Side-chain replacements in a minibinder against Paenibacillus thioredoxin

The target is a thioredoxin from Paenibacillus, a member of a family of small redox proteins.

Target sequence: MKLPEWTEQELLRRPAVLSLDEHKEGPRYVLLVTPLCGTCQAARRMLEIVAVMDPGLRLGLADINLCRELAGAWRIESVPCLVETRGGRVLRKRYRMEGVPALREWISAGGSP

The starting design is a helical minibinder of 78 residues: SNKETRKVIREAIEAAADAVENPKEVDIKEFKSKKKKLEKQLKKLSPKDKRRKRIAKRLIELLEDFIPMFEEKAKANQ

Modelled complex:
């Protein structure tokens, strides 16, 4: 099971056209990582399990080293970092992964427009 | 039955989550057993039950990736 990799441009893009469907889709969840980061790999595996359980969630990965503008704009302090985002904006950030149940609970608590 | 399928899926998910959180305590035989049970349940699912079929297939793929990863770690520790 492979999570999609998203680019900085995709993550920072704001919708140009208002659409009722944009409100129905919910936020995106991106795990920010670096290569060769052990805690990032564990977080990735946890999120892969979440993706199996909840296939409708919009989950992806991004290498923070390729996201220098985003790291500044979203004030990312460390990796791994799971970001709930919509329309190029940060809604919530989480640095402590703790486990699959904790991640699912955190995701469930969000998702409001 | 749907009840049995939900149980098999839940147990496989729990095993995968436990392995990620406690990699030194992984039971490879249990992983292989959970995968086999999922494969059996997948064959029994109605073609109309698209949601459970998709979850079972993706979980089987996940376990297929996990098994060799943890087997390699077990060999390195011998």
């Amino acid at each position: 099971m492979k999570l999609p990799e998203w680019t900085e441009q995709e993550l920072l893009r704001r919708p140009a056209v208002l659409s009722l469907d944009e409100h129905k889709e919910g936020p995106r969840y991106v795990l920010l990582v670096t290569p060769l980061c052990g805690t990032c790999q564990a977080a990735r595996r946890m999120l892969e399990i979440v993706a199996v359980m909840d296939p409708g969630l919009r989950l992806g990965l991004a290498d923070i080293n390729l996201c220098r503008e985003l790291a500044g704009a979203w004030r990312i302090e460390s990796v791994p970092c799971l970001v709930e985002t919509r329309g190029g904006r940060v809604l919530r950030k989480r640095y402590r992964m703790e486990g699959v149940p904790a991640l699912r609970e955190w995701i469930s608590a969000g998702g409001s427009p | 039955s749907n009840k049995e399928t939900r149980k098999v899926i839940r147990e496989a998910i729990e095993a995968a989550a436990d392995a990620v959180e406690n990699p030194k305590e992984v039971d490879i035989k249990e992983f292989k057993s959970k995968k086999k049970k999922l494969e059996k349940q997948l064959k029994k699912l109605s073609p109309k039950d698209k949601r459970r079929k998709r979850i079972a297939k993706r979980l089987i793929e996940l376990l297929e990736d996990f098994i060799p990863m943890f087997e390699e770690k077990a060999k390195a520790n011998q």

The site on the target combines helical residues (A42, R45, M46, E48, I49, A51, V52, M53, V100, P101) with loop residues (M1, P55, E98, G99). It is largely nonpolar, with a few charged side chains. The binder meets it through I13, A16, A17, V20 and E21 of helix 1, and R58, L59, L62 and F66 of helix 3. All structures and binding changes here come from computer prediction, and none is measured in the lab.

Each candidate is made from the best design so far and compared with it. Replacements are always in the binder.

1. R58→I with F66→M makes predicted binding much weaker. In helix 3, R58 lies against target M1, and the F66 ring covers target R45 and I49. The candidate docks differently, with I58 meeting R45, E48 and I49 and M66 making no lasting contact. Losing the ring may unseat the helix, but either replacement could be responsible.

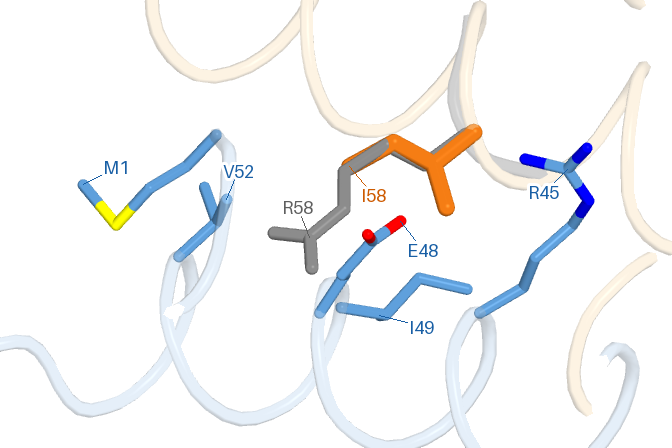
R58→I near target M1, R45, E48, I49 and V52, with the earlier binder superimposed on the new pose; in close-ups the old side chain is gray, the new one orange and target residues blue. These views use one predicted model apiece and draw its polar contacts as dashes; the text goes by what most predictions agree on, which may be fewer bonds.

2. S33→N with D49→E leaves predicted binding essentially unchanged, and the starting design stays. Binder position 33 in helix 2 and position 49 in a loop have no persistent target contact before or after. Elsewhere, binder E21 loses its contact with target G99 and its hydrogen bond to the V100 backbone, which suggests these are dispensable.

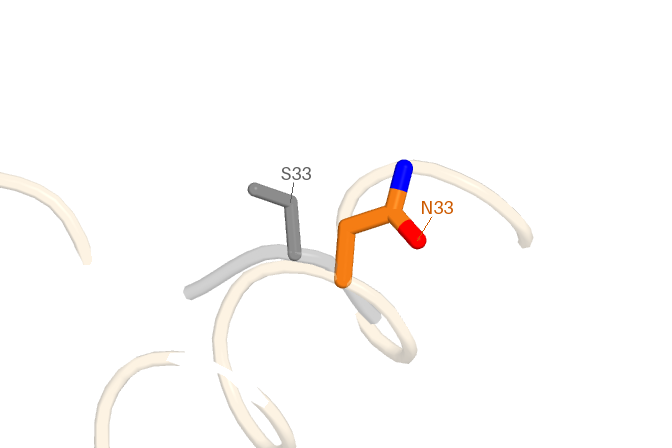
S33→N, with no target residue near enough to draw.

3. With E61→Q and F66→D, the modelled interaction gets weaker. Binder E61 in helix 3 only grazes target M1, and Q61 makes no regular contact. D66 forms a salt bridge with target R45, replacing the ring's packing against R45 and I49. An exposed charge pair may be poor compensation for nonpolar burial, though Q61 could share the blame.

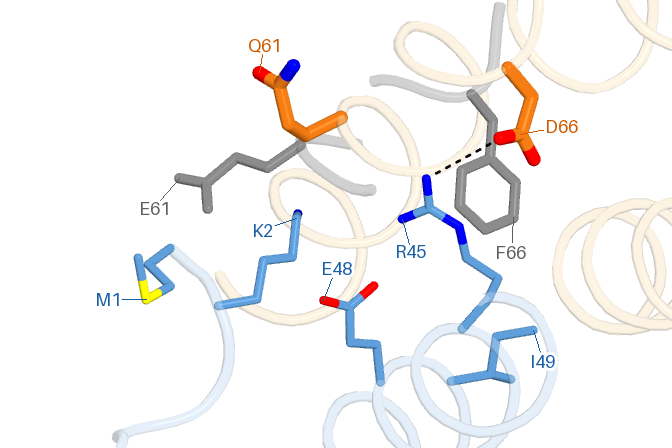
F66→D and E61→Q near target M1, K2, R45, E48 and I49.

4. L62→W is predicted to diminish binding sharply. The leucine, in helix 3, rests against target E48 and I49, whereas the tryptophan candidate cannot be placed reliably on the target. Both side chains are hydrophobic, so the likely trouble is the fit of a broad, rigid ring in a space suited to leucine.

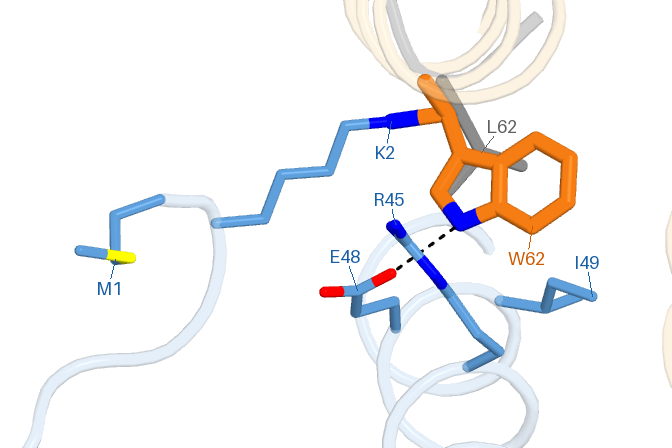
L62→W near target M1, K2, R45, E48 and I49.

5. R58→I with E61→S is expected to hurt binding badly. Both original residues reach target M1, E61 only lightly, and with the shorter side chains no dependable pose emerges. R58→I has now appeared in two much poorer candidates, which casts suspicion on it without isolating it.

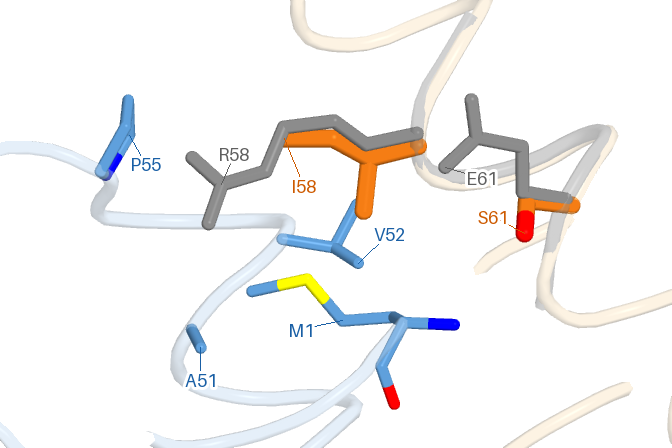
R58→I and E61→S, superimposed on the earlier design's pose, near target M1, A51, V52 and P55.

6. For I13→Y with A16→Y, predicted binding is far weaker. In helix 1, binder I13 contacts target M53 and A16 contacts target I49. With the tyrosines, the binder's placement becomes uncertain. Two large rings with polar hydroxyls may overcrowd this nonpolar patch, although their separate effects are unknown.

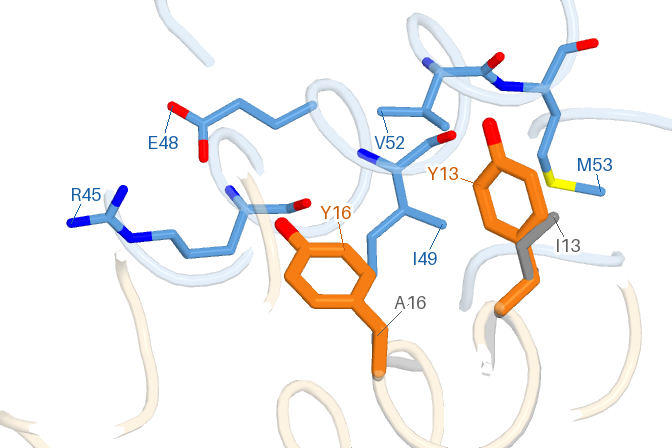
I13→Y and A16→Y, superimposed on the earlier design's pose, near target R45, E48, I49, V52 and M53.

7. K73→Q is computed to be favorable, and this becomes the best design so far. Neither residue at this helix 3 position holds a contact with the target. Elsewhere, binder V20 gains contact with target A42, while R58 loses its packing against M1. The effect appears indirect, and the contacts do not explain it.

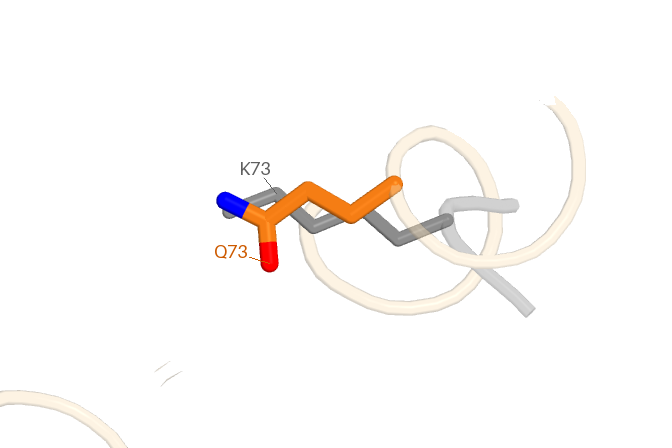
K73→Q, with no target residue within drawing range.

8. E61→R with M69→V makes the modelled interaction much weaker. Binder E61 brushes target M1, but R61 finds no stable partner. Further along helix 3, M69 lies against target R45, while the shorter V69 only skims Q41 and R45. Also lost are the contact of binder V20 with A42 and a hydrogen bond from binder D65 to the M1 backbone. Valine's short reach and lower helix propensity may contribute, as may the charge reversal at 61.

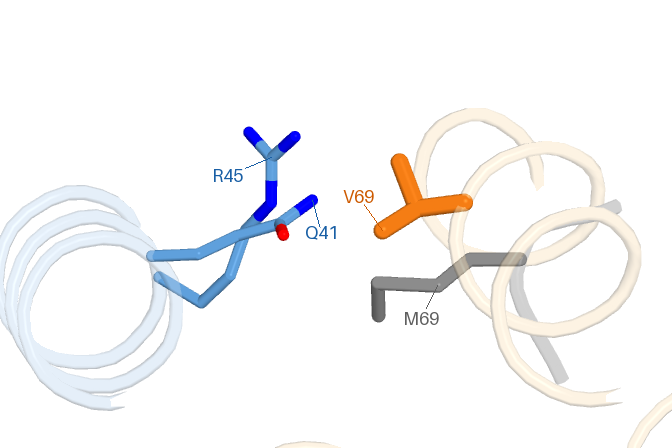
M69→V near target Q41 and R45.

9. A17→E with F66→Q is computed to be strongly unfavorable. Binder A17 in helix 1 sits against target V100, and F66 against R45 and I49; the candidate has no trustworthy pose. Both replacements put polar groups at hydrophobic contacts, where shedding water is costly, so either could account for the result.

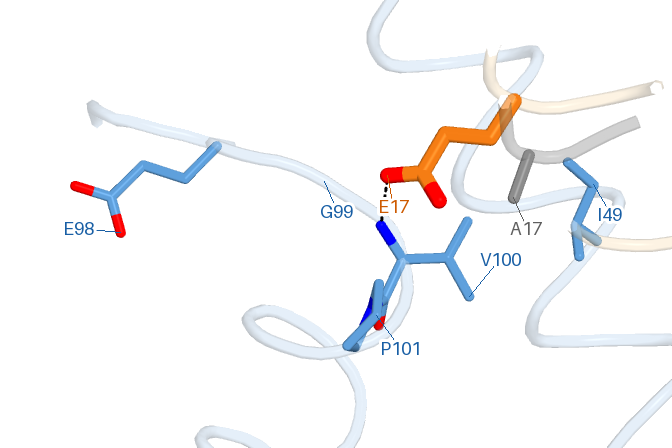
A17→E near target I49, E98, G99, V100 and P101.

10. Predicted binding is much weaker with I13→K and E21→M. Binder I13 contacts target M53, and E21 contacts G99 and hydrogen-bonds to the V100 backbone. No reliable placement is found for the candidate. Since candidate 2 tolerates losing those E21 contacts, a charge beside M53 is the likelier problem, though methionine at 21 may bring its own cost.

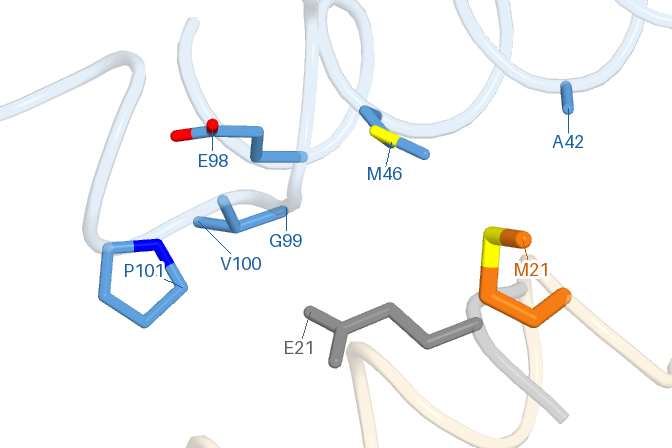
E21→M near target A42, M46, E98, G99, V100 and P101.

11. I13→L with I55→T is predicted to boost binding, and both are carried forward alongside Q73. Binder I13 contacts target M53, while L13 reaches V52 as well. In helix 3, position 55 only grazes V52 as either residue, and binder L59 loosens its contact with V52. Leucine stays nonpolar, unlike lysine, and is smaller than tyrosine, so it plausibly suits this patch, but the gain belongs to the pair.

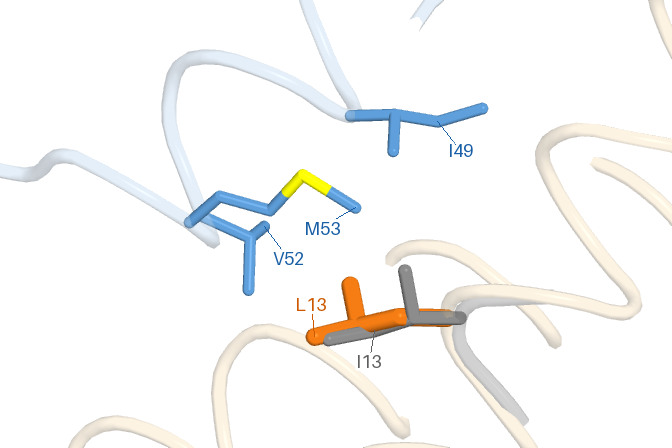
I13→L near target I49, V52 and M53.

12. A16→L with K75→A is predicted to diminish binding greatly. Binder A16 sits against target I49, while K75 in helix 3 has no sustained target contact. The candidate yields no credible pose. The larger residue at 16 might crowd its present surroundings, or losing K75 might act indirectly.

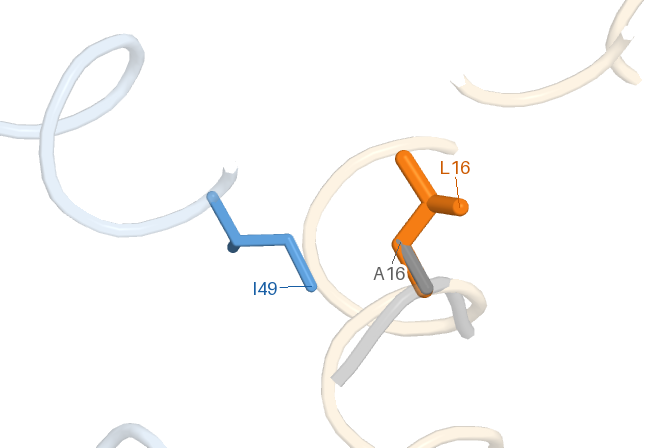
A16→L beside target I49.

13. With L62→G, the modelled interaction gets far weaker. The side chain that meets target E48 and I49 is gone, and the docking becomes uncertain. Glycine probably leaves a gap in the interface, and its flexibility may also destabilize helix 3.

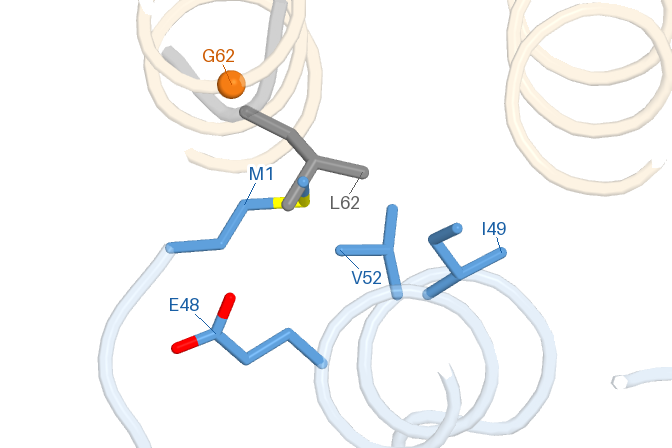
L62→G near target M1, E48, I49 and V52.

14. L62→F is expected to hurt binding severely. Leucine's fit against target E48 and I49 gives way to an unreliable pose. Taken with tryptophan and glycine, this suggests that position 62 needs a hydrophobic side chain of about leucine's size and shape.

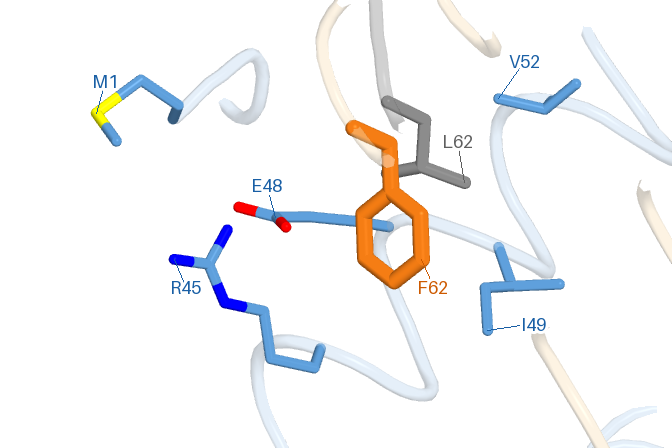
L62→F near target M1, R45, E48, I49 and V52.

15. A17→P with F66→L gives much weaker predicted binding. The pose changes: P17 only brushes target E98 and G99, where alanine meets V100, and L66 contacts A42 and R45, where phenylalanine covers R45 and I49. Proline lacks the backbone NH needed within a helix and may distort helix 1, but the smaller side chain at 66 could also matter.

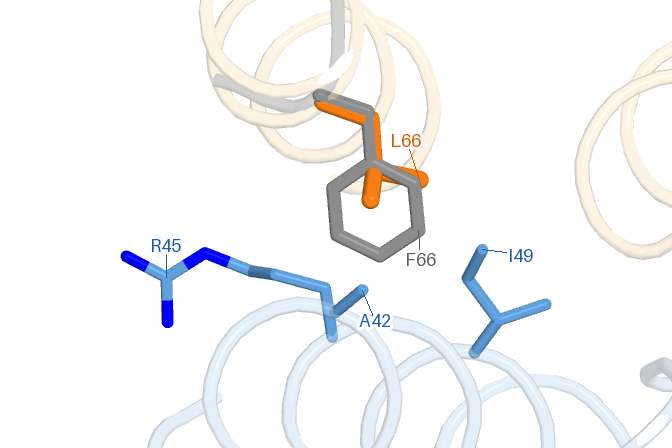
F66→L near target A42, R45 and I49, with the earlier binder superimposed on the new pose.

16. A16→L with L59→A makes predicted binding stronger, and both are kept. Binder L16 retains alanine's contact with target I49, and position 59 in helix 3 only grazes V52 before and after. Binder L62 gains contact with V52, while V20 loses A42. Candidate 12 carries the same A16→L with the opposite result, so context matters. Trimming L59 may make room for L16 between the helices, although neither replacement is tested alone.

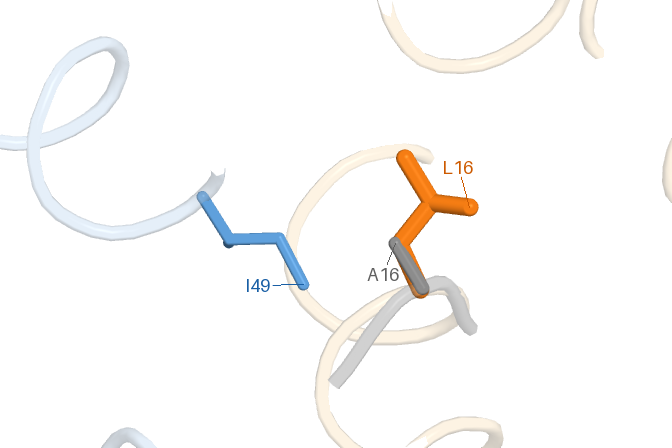
A16→L next to target I49.

The best design overall is candidate 16, carrying I13→L, A16→L, I55→T, L59→A and K73→Q. Its predicted binding is much stronger than the starting design's, and its interface is modelled with confidence.

Final sequence: SNKETRKVIREALEALADAVENPKEVDIKEFKSKKKKLEKQLKKLSPKDKRRKRTAKRAIELLEDFIPMFEEQAKANQ

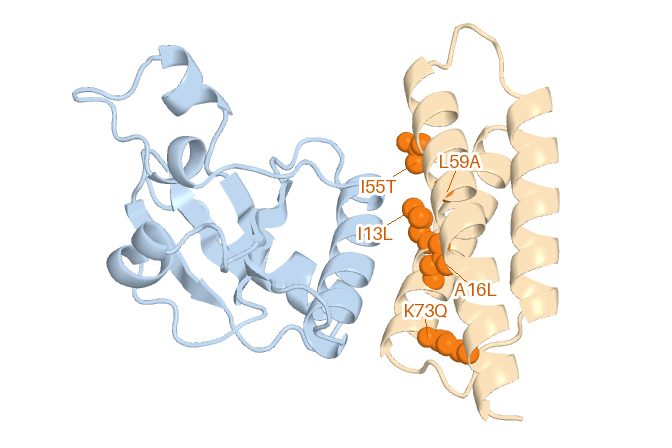
The whole final complex, with the target pale blue, the binder pale orange and side chains that differ from the start as orange spheres.

Against this target, the predictions favor a closely fitted nonpolar face spread over two binder helices. In helix 1, that means leucine at 13 against target V52 and M53, a small alanine at 17 against V100, and valine at 20 against R45 and M46. Leucine at 16 suits target I49 when accompanied by alanine at 59. Binder E21 touches target G99, but its hydrogen bond seems optional.

In helix 3, the clearest preference is leucine at 62, against target E48, I49 and V52. The predictions also favor keeping the F66 ring over target R45 and I49, and the long R58 side chain, which ends up against V52, though both are changed only in pairs. Binder D65 adds a hydrogen bond to the target's M1 backbone, and glutamine is preferred to lysine at 73 for reasons that remain unclear.

The predictions argue against aromatic rings or glycine at 62. Less directly, they disfavor tyrosines at 13 and 16, charge at 13 or 17, proline at 17, valine at 69, and trading the ring at 66 for a salt bridge.